Student: The target is the PTS EIIA type-4 domain-containing protein from Eubacteriales: MVKVILVSHGRFAAAIKDSCEMVIGKQEYIRAVCLDEQQGIESFKEEFAAALAELEKEDTVLCICDIFFGSPFNGAVEILEGSKGAFSYKIMTGLNLPMLIELCMGVMSGSTDLEEIANAASHAGSEGITVYQKEQEETEKEDEEEIL

The starting minibinder is: SEEEEAESENLEEILKMFYNFVLMIEADALEYKSEKVVKKFMEGKKKIDEIVEKVKEAIEKKDFEEARRLLRELKDEIWKVIYFLQKHPLVRRR

The predicted pose of the binder on its target:
Amino acid sequence: MVKVILVSHGRFAAAIKDSCEMVIGKQEYIRAVCLDEQQGIESFKEEFAAALAELEKEDTVLCICDIFFGSPFNGAVEILEGSKGAFSYKIMTGLNLPMLIELCMGVMSGSTDLEEIANAASHAGSEGITVYQKEQEETEKEDEEEIL
Amino acid sequence: SEEEEAESENLEEILKMFYNFVLMIEADALEYKSEKVVKKFMEGKKKIDEIVEKVKEAIEKKDFEEARRLLRELKDEIWKVIYFLQKHPLVRRR
């Protein structure tokens, strides 16, 4: 079964999980692990390891980090690499809400290939970032061909 | 069987979650997009509704692998309409 672990500086992972569940409903396979500045990296690592310890042998893990570097990312990489193949896993970065929504819909619909899930989520995350422009009607012809 | 009924209920709930998302998108489009954009959105929605009916049929037949395949197709169609809508400005008609 695909399990999802969101990691972040501060409460972002927990908050974005809440936001995603507001849009598409409860996602019980998602765990959020947040780096609290007061408790520090060792508490974060303990919590991340505890989330992995809950998994069954045949589970696969998709770990999604807020940003490509920093203690949450580095700690997650260290622990997952240290599992020495106990789990199939992928690590993504740049977590945002369109990415998480697409990921959840893929998992709910029965997708199990981590590479395919990660690629689709990455695409949705990238495509969901726009700069709002009042004049987009002028590009409408190209967009009409995409809606089919 | 009880396992088949549990899986049917699970897939029906997933379909409901997907469709509730579609309804939120539709409500937003009807409120804030131009009449031309809404008409184009409704063409995509018609395809979405056709797939929704196929998912229901697959669940009724206990063809759960086909139901999940159709849910993935539904997901793709939902994102097509999202990507279309996000490229068009808001227009307040009320």

Tutor: Every structure and every effect on binding here comes from computation, not experiment.

Student: Binder Lys47, in helix 2, only grazes target Leu148. Might the K47V variant be expected to bind more poorly?

Tutor: No; predicted binding is similar. Val47 has no steady contact, though binder Phe84 and His88 reach the target's tail. The lysine apparently contributes little, and the starting design remains the running best.

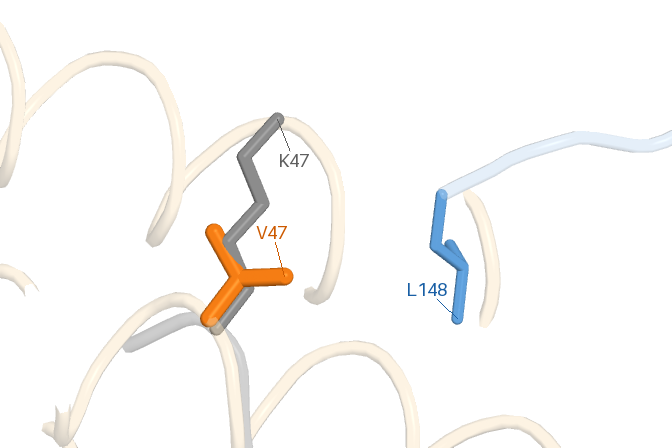
K47V near target Leu148, with the old side chain gray, the new one orange and target residues blue. The close-ups each come from a single predicted structure, whose polar contacts are dashed; some don't hold up in repeat predictions, and the text doesn't count them.

Student: Binder Phe18 lies against target Met105 and Met108, Tyr83 meets target His123 and Glu127, and Lys87 has no steady partner. How would F18Y/Y83F/K87I change engagement?

Tutor: It is predicted to weaken engagement. Tyr18 keeps both methionines and hydrogen-bonds to the Met105 backbone, Phe83 touches target Ala124 and Glu127, and Ile87 stays free. Burying a hydroxyl among methionines may cost more than the bond repays, but no substitution is isolated.

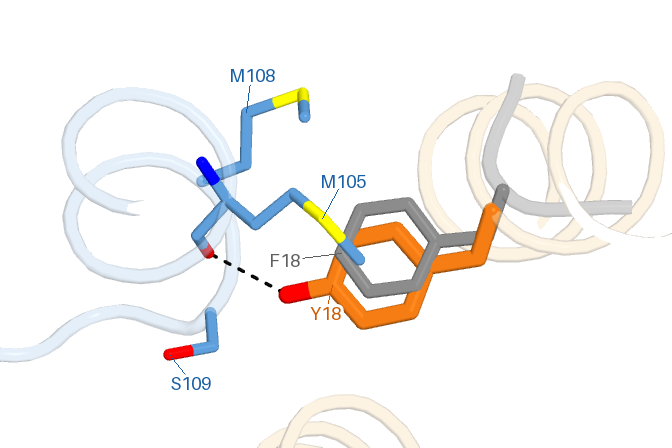
F18Y beside target Met105, Met108 and Ser109.

Student: F18L alone replaces that ring against the methionines. Would it be predicted to bind weaker than the running best, or stronger?

Tutor: Much weaker, most likely; the binder cannot be placed reliably. Leucine is also hydrophobic, so the patch seems to need the broad aromatic face, which suits methionine's polarizable sulfur.

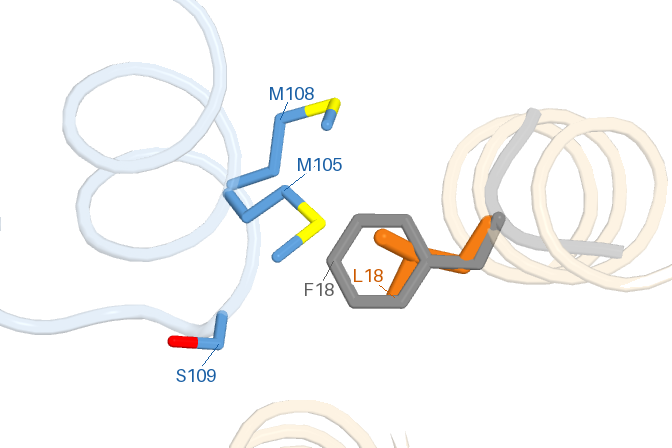
F18L with target Met105, Met108 and Ser109.

Student: Binder Lys40 touches target Ile147. Trp79 covers target Pro98, Ile101, Glu102 and Ala124, hydrogen-bonding to Glu102. Might K40N/W79Y be expected to bind more poorly?

Tutor: No; binding is expected to be similar, so neither is kept. Asn40 only brushes the tail. Tyr79 meets target Glu102 and Met105 and bonds to the Glu102 backbone, suggesting that another aromatic hydrogen-bond donor can serve here.

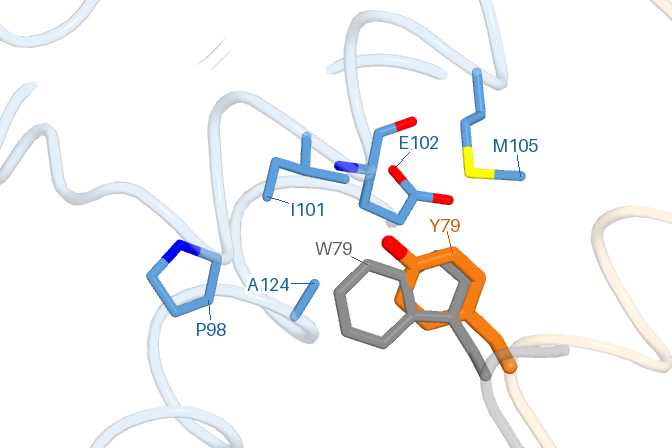
W79Y among target Pro98, Ile101, Glu102, Met105 and Ala124.

Student: Binder Lys36 has no steady contact, while Arg68 touches target Ser109 and bonds to the Met108 backbone. How would K36L/R68W change engagement?

Tutor: It is expected to weaken engagement greatly, and no dependable complex emerges. A rigid tryptophan may fit badly where flexible arginine reaches the end of a target helix, although K36L could contribute.

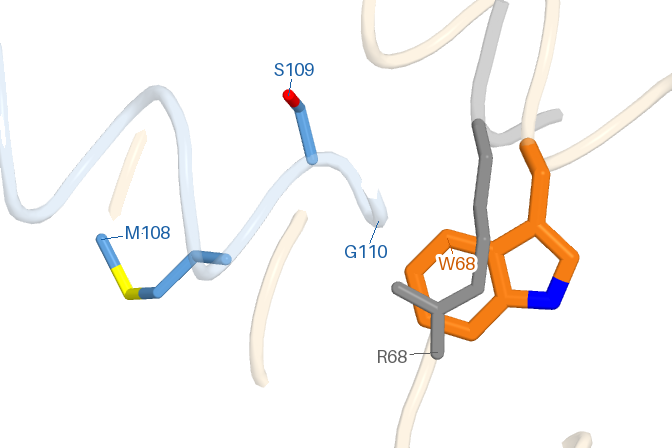
R68W near target Met108, Ser109 and Gly110.

Student: F18M/K47R/V91L replaces the binder's ring on the methionines, the lysine near target Leu148 and a loop valine without a partner. Would it be expected to bind weaker than the running best, or stronger?

Tutor: Weaker, most likely. Arg47 reaches target Leu148 and Leu91 reaches Glu135, but Met18 scarcely meets Met105 and Met108. Contacts at the edge probably cannot replace the ring's central packing.

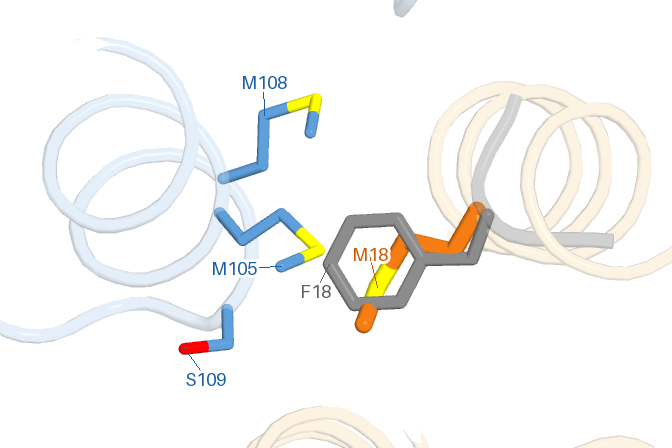
F18M facing target Met105, Met108 and Ser109.

Student: Binder Met17 skims target Ile24 through Gln27, and Met108. Lys62 has no steady contact, and Gln86 touches target Thr130 and bonds to the Glu127 backbone. Might M17K/K62L/Q86H be expected to bind more poorly?

Tutor: No; it is predicted to bind better, and becomes the running best. Lys17 rests on target Ile24 and Gly25 and bonds to the Lys26 backbone. His86 keeps the Glu127 bond, and Leu62 stays free. Lysine's long stem and polar tip plausibly suit exposed backbone, but the credit belongs to the set.

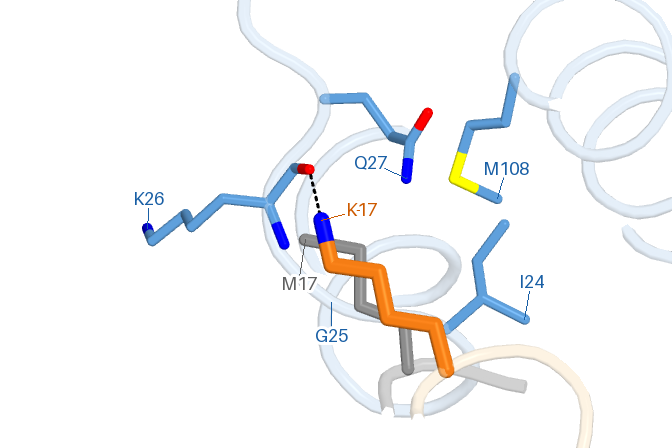
M17K beside target Ile24, Gly25, Lys26, Gln27 and Met108.

Student: His88, in a binder loop, has no steady partner. How would H88K change engagement?

Tutor: The prediction is weaker engagement, so it is set aside. Lys88 forms a salt bridge with target Asp143, while binder Pro89 loses Glu135. An exposed bridge may be worth little, but the contacts don't clearly explain the decline.

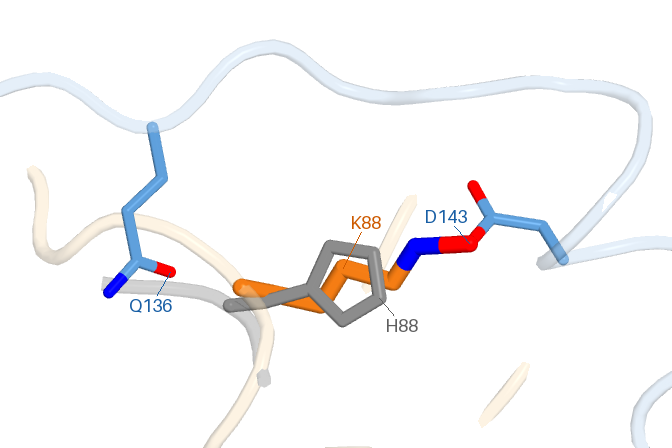
H88K near target Gln136 and Asp143, with the old binder laid onto the new pose.

Student: Binder Phe18 now touches target Met105, Met108 and Ser109, and Leu71 also touches Ser109. Would F18Y/L71F be predicted to bind weaker than the running best, or stronger?

Tutor: Far weaker, most likely. Tyr18 again bonds to the Met105 backbone and Phe71 still meets Ser109, but binder Arg72 loses Ser109 and Lys75 loses target Gly106. The added bulk may push helix 3 away, though either substitution could be responsible.

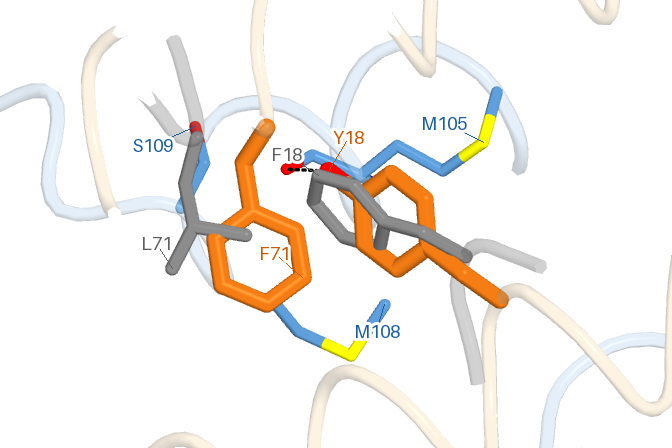
F18Y/L71F around target Met105, Met108 and Ser109.

Student: Binder Ile14 leans on target Met108, and His88 is still unpartnered. Might I14N/H88K be expected to bind more poorly?

Tutor: No; better binding is expected, and both carry forward. Asn14 keeps touching Met108 and adds a hydrogen bond to its backbone, which isoleucine's side chain cannot do. Lys88 bridges to target Asp143 and Glu146. Since H88K alone is unfavorable, the gain probably comes from Asn14 or from the pairing.

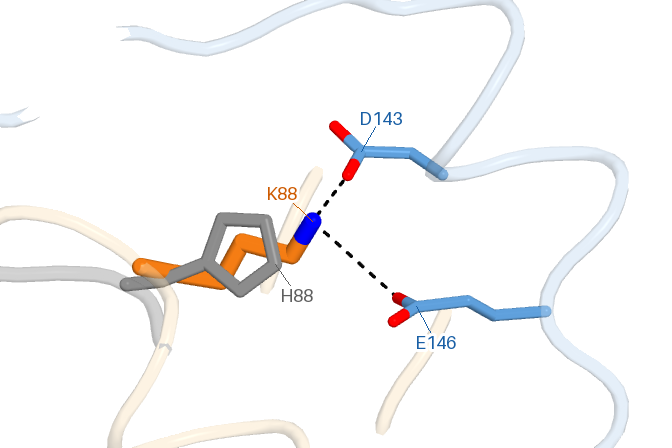
H88K with target Asp143 and Glu146.

Student: Binder Arg72 touches target Ser109 and bonds to its backbone, and Tyr83 touches target Glu127. How would R72P/Y83F change engagement?

Tutor: It is expected to weaken engagement sharply. Phe83 retains Glu127, while Pro72 touches Ser109 without the bond. Proline also lacks the backbone NH that a helix needs, making it the likelier cause.

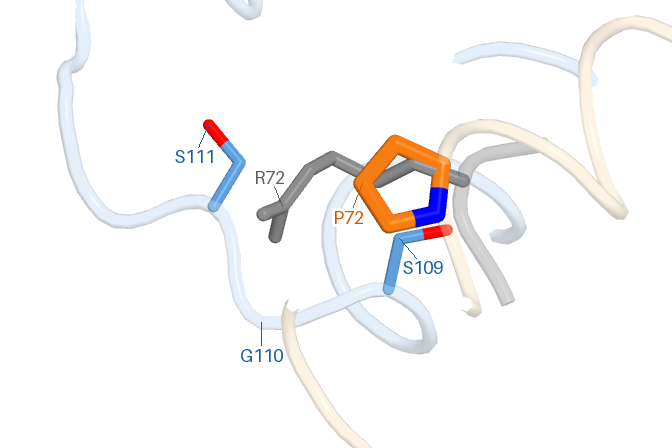
R72P beside target Ser109, Gly110 and Ser111.

Student: Binder Lys47 now touches target Leu148 and bonds to its backbone. Would K47F be expected to bind weaker than the running best, or stronger?

Tutor: Probably neither; roughly equal, so lysine stays. Phe47 makes no steady contact. As with valine, letting go of the target's last residue seems to cost little.

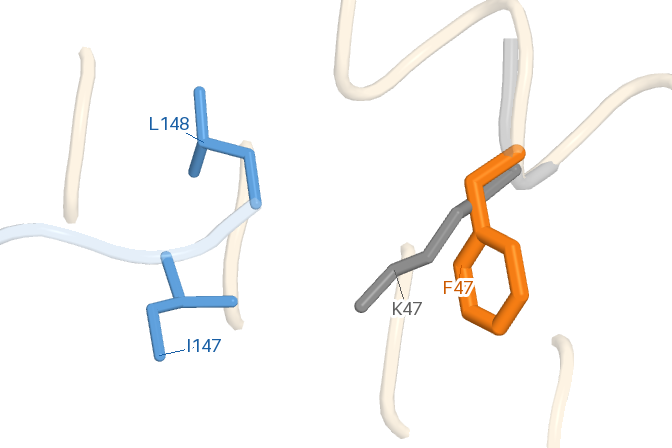
K47F near target Ile147 and Leu148.

Student: Binder Phe21 sits against target Val23, Ile24, Ile101 and Met105, Lys47 holds Leu148, and Arg68 touches Ser109 and Gly110. Might F21Y/K47F/R68L be expected to bind more poorly?

Tutor: Yes, poorer binding is expected. Tyr21 loses Ile101, Phe47 is unpartnered, and Leu68 keeps arginine's neighbors. K47F alone is neutral, which points toward the other substitutions. A hydroxyl may suit that greasy pocket poorly, but R68L is not cleared.

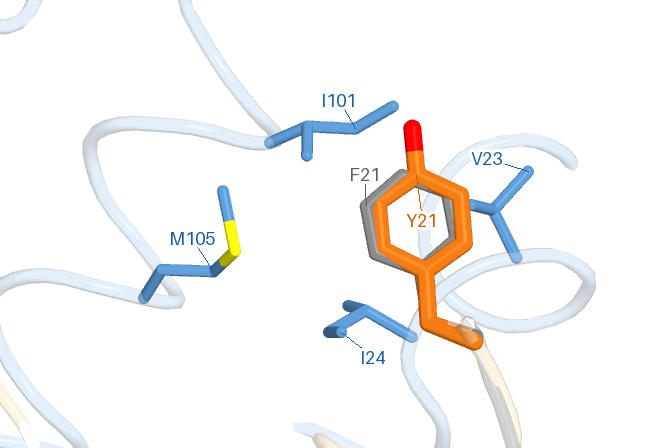
F21Y among target Val23, Ile24, Ile101 and Met105.

Student: Binder Leu71 rests against target Ser109. How would L71D change engagement?

Tutor: It is predicted to weaken engagement severely, leaving no trustworthy binding arrangement. A short, charged side chain probably loses the packing and is costly to bury, and aspartate also favors helices less than leucine does.

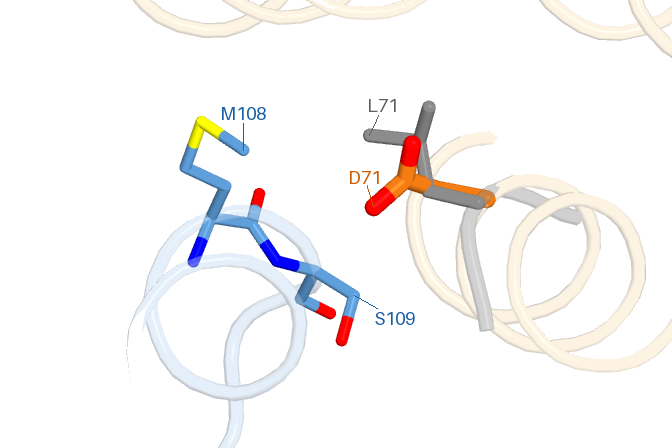
L71D near target Met108 and Ser109, with the variant laid onto the earlier design's pose.

Student: Binder Lys33, in a loop, has no steady target contact. Would K33Y be predicted to bind weaker than the running best, or stronger?

Tutor: Stronger, most likely, and it becomes the running best. Tyr33 has no steady contact either. However, binder His86 gains target Tyr132, and Lys87 forms a backbone-to-backbone hydrogen bond with target Glu135. The effect appears indirect, and the contacts don't show how it arises.

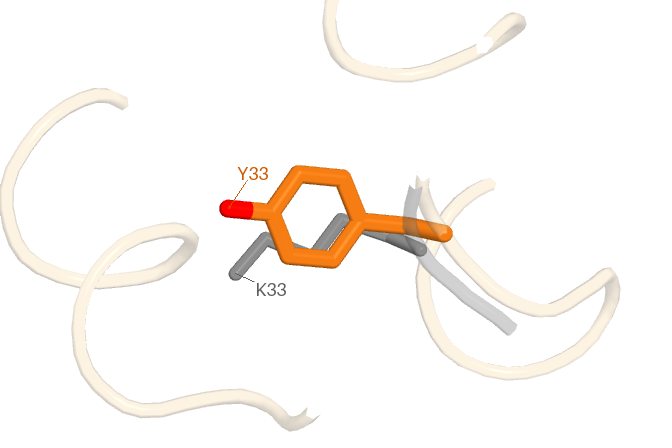
K33Y, with no target residue close enough to be drawn.

Student: Binder His86 now hydrogen-bonds to target Thr130 and lies against it and Tyr132. Might H86Y be expected to bind more poorly?

Tutor: Yes, poorer binding is expected. Tyr86 touches target Gly128 instead, and binder Lys87 and Lys88 lose their hold on Glu135, despite gains elsewhere. The longer ring probably cannot reproduce histidine's fit against Thr130.

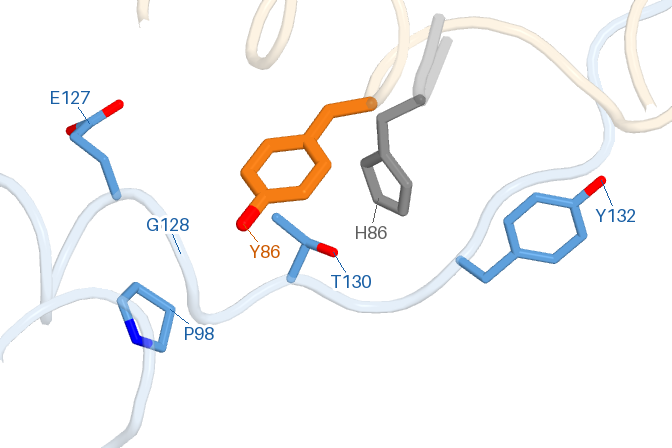
H86Y near target Glu127, Gly128, Thr130 and Tyr132.

Student: Binder Asn14 bonds to the target's Met108 backbone, Leu71 touches Ser109, and His86 holds Thr130 and Tyr132. How would N14V/L71H/H86Y change engagement?

Tutor: It is predicted to weaken engagement greatly. Val14 touches Met108 without the bond, His71 still meets Ser109, and Tyr86 shifts to Glu127 and Gly128. Binder Arg68 also loses its contacts. The drop exceeds that of H86Y alone, so N14V, L71H or both probably add harm.

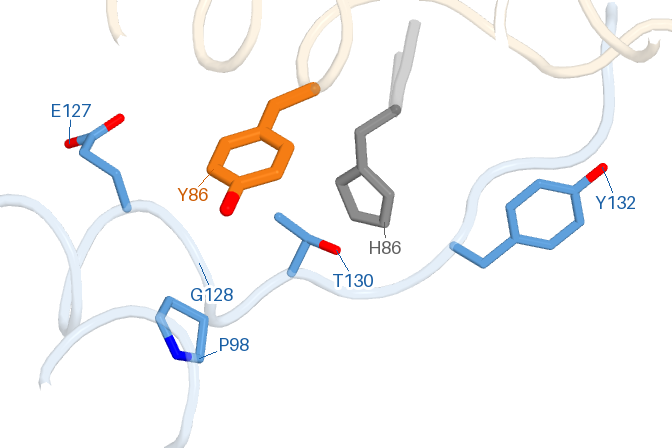
H86Y with target Glu127, Gly128, Thr130 and Tyr132.

Student: Which design is best overall?

Tutor: The one carrying I14N/M17K/K33Y/K62L/Q86H/H88K, predicted to bind far better than the start, with a confidently modelled interface: SEEEEAESENLEENLKKFYNFVLMIEADALEYYSEKVVKKFMEGKKKIDEIVEKVKEAIEKLDFEEARRLLRELKDEIWKVIYFLHKKPLVRRR

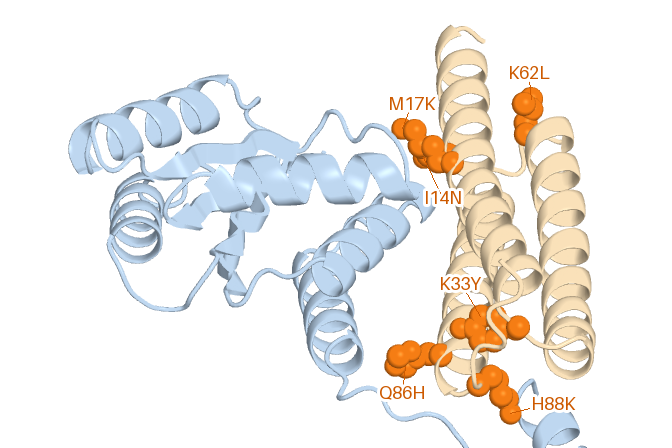
The whole final complex, with the target pale blue, the binder pale orange and side chains that differ from the start as orange spheres.

Student: What does this target want from a binder?

Tutor: The predictions favor an aromatic core over its hydrophobic patch: binder Phe18 on target Met105 and Met108, and Phe21 on Val23, Ile24, Ile101 and Met105. Binder position 79 suits an aromatic donor such as tryptophan, which joins Lys75 in holding target Glu102. Leucine is favored at binder position 71, against target Ser109.

Around that core, they favor polar side chains that reach target backbone: Asn14 to Met108, Lys17 to Lys26 and Arg72 to Ser109. Binder His86 suits target Thr130 and Tyr132. Lys88 meets the acidic tail, though it is unfavorable when introduced alone, and binder position 47 is tolerant.

They disfavor leucine at binder position 18, aspartate at 71 and tyrosine at 86. On evidence from combined substitutions only, they also argue against tyrosine or methionine at 18, tyrosine at 21, rings at 68 or 71, and proline at 72.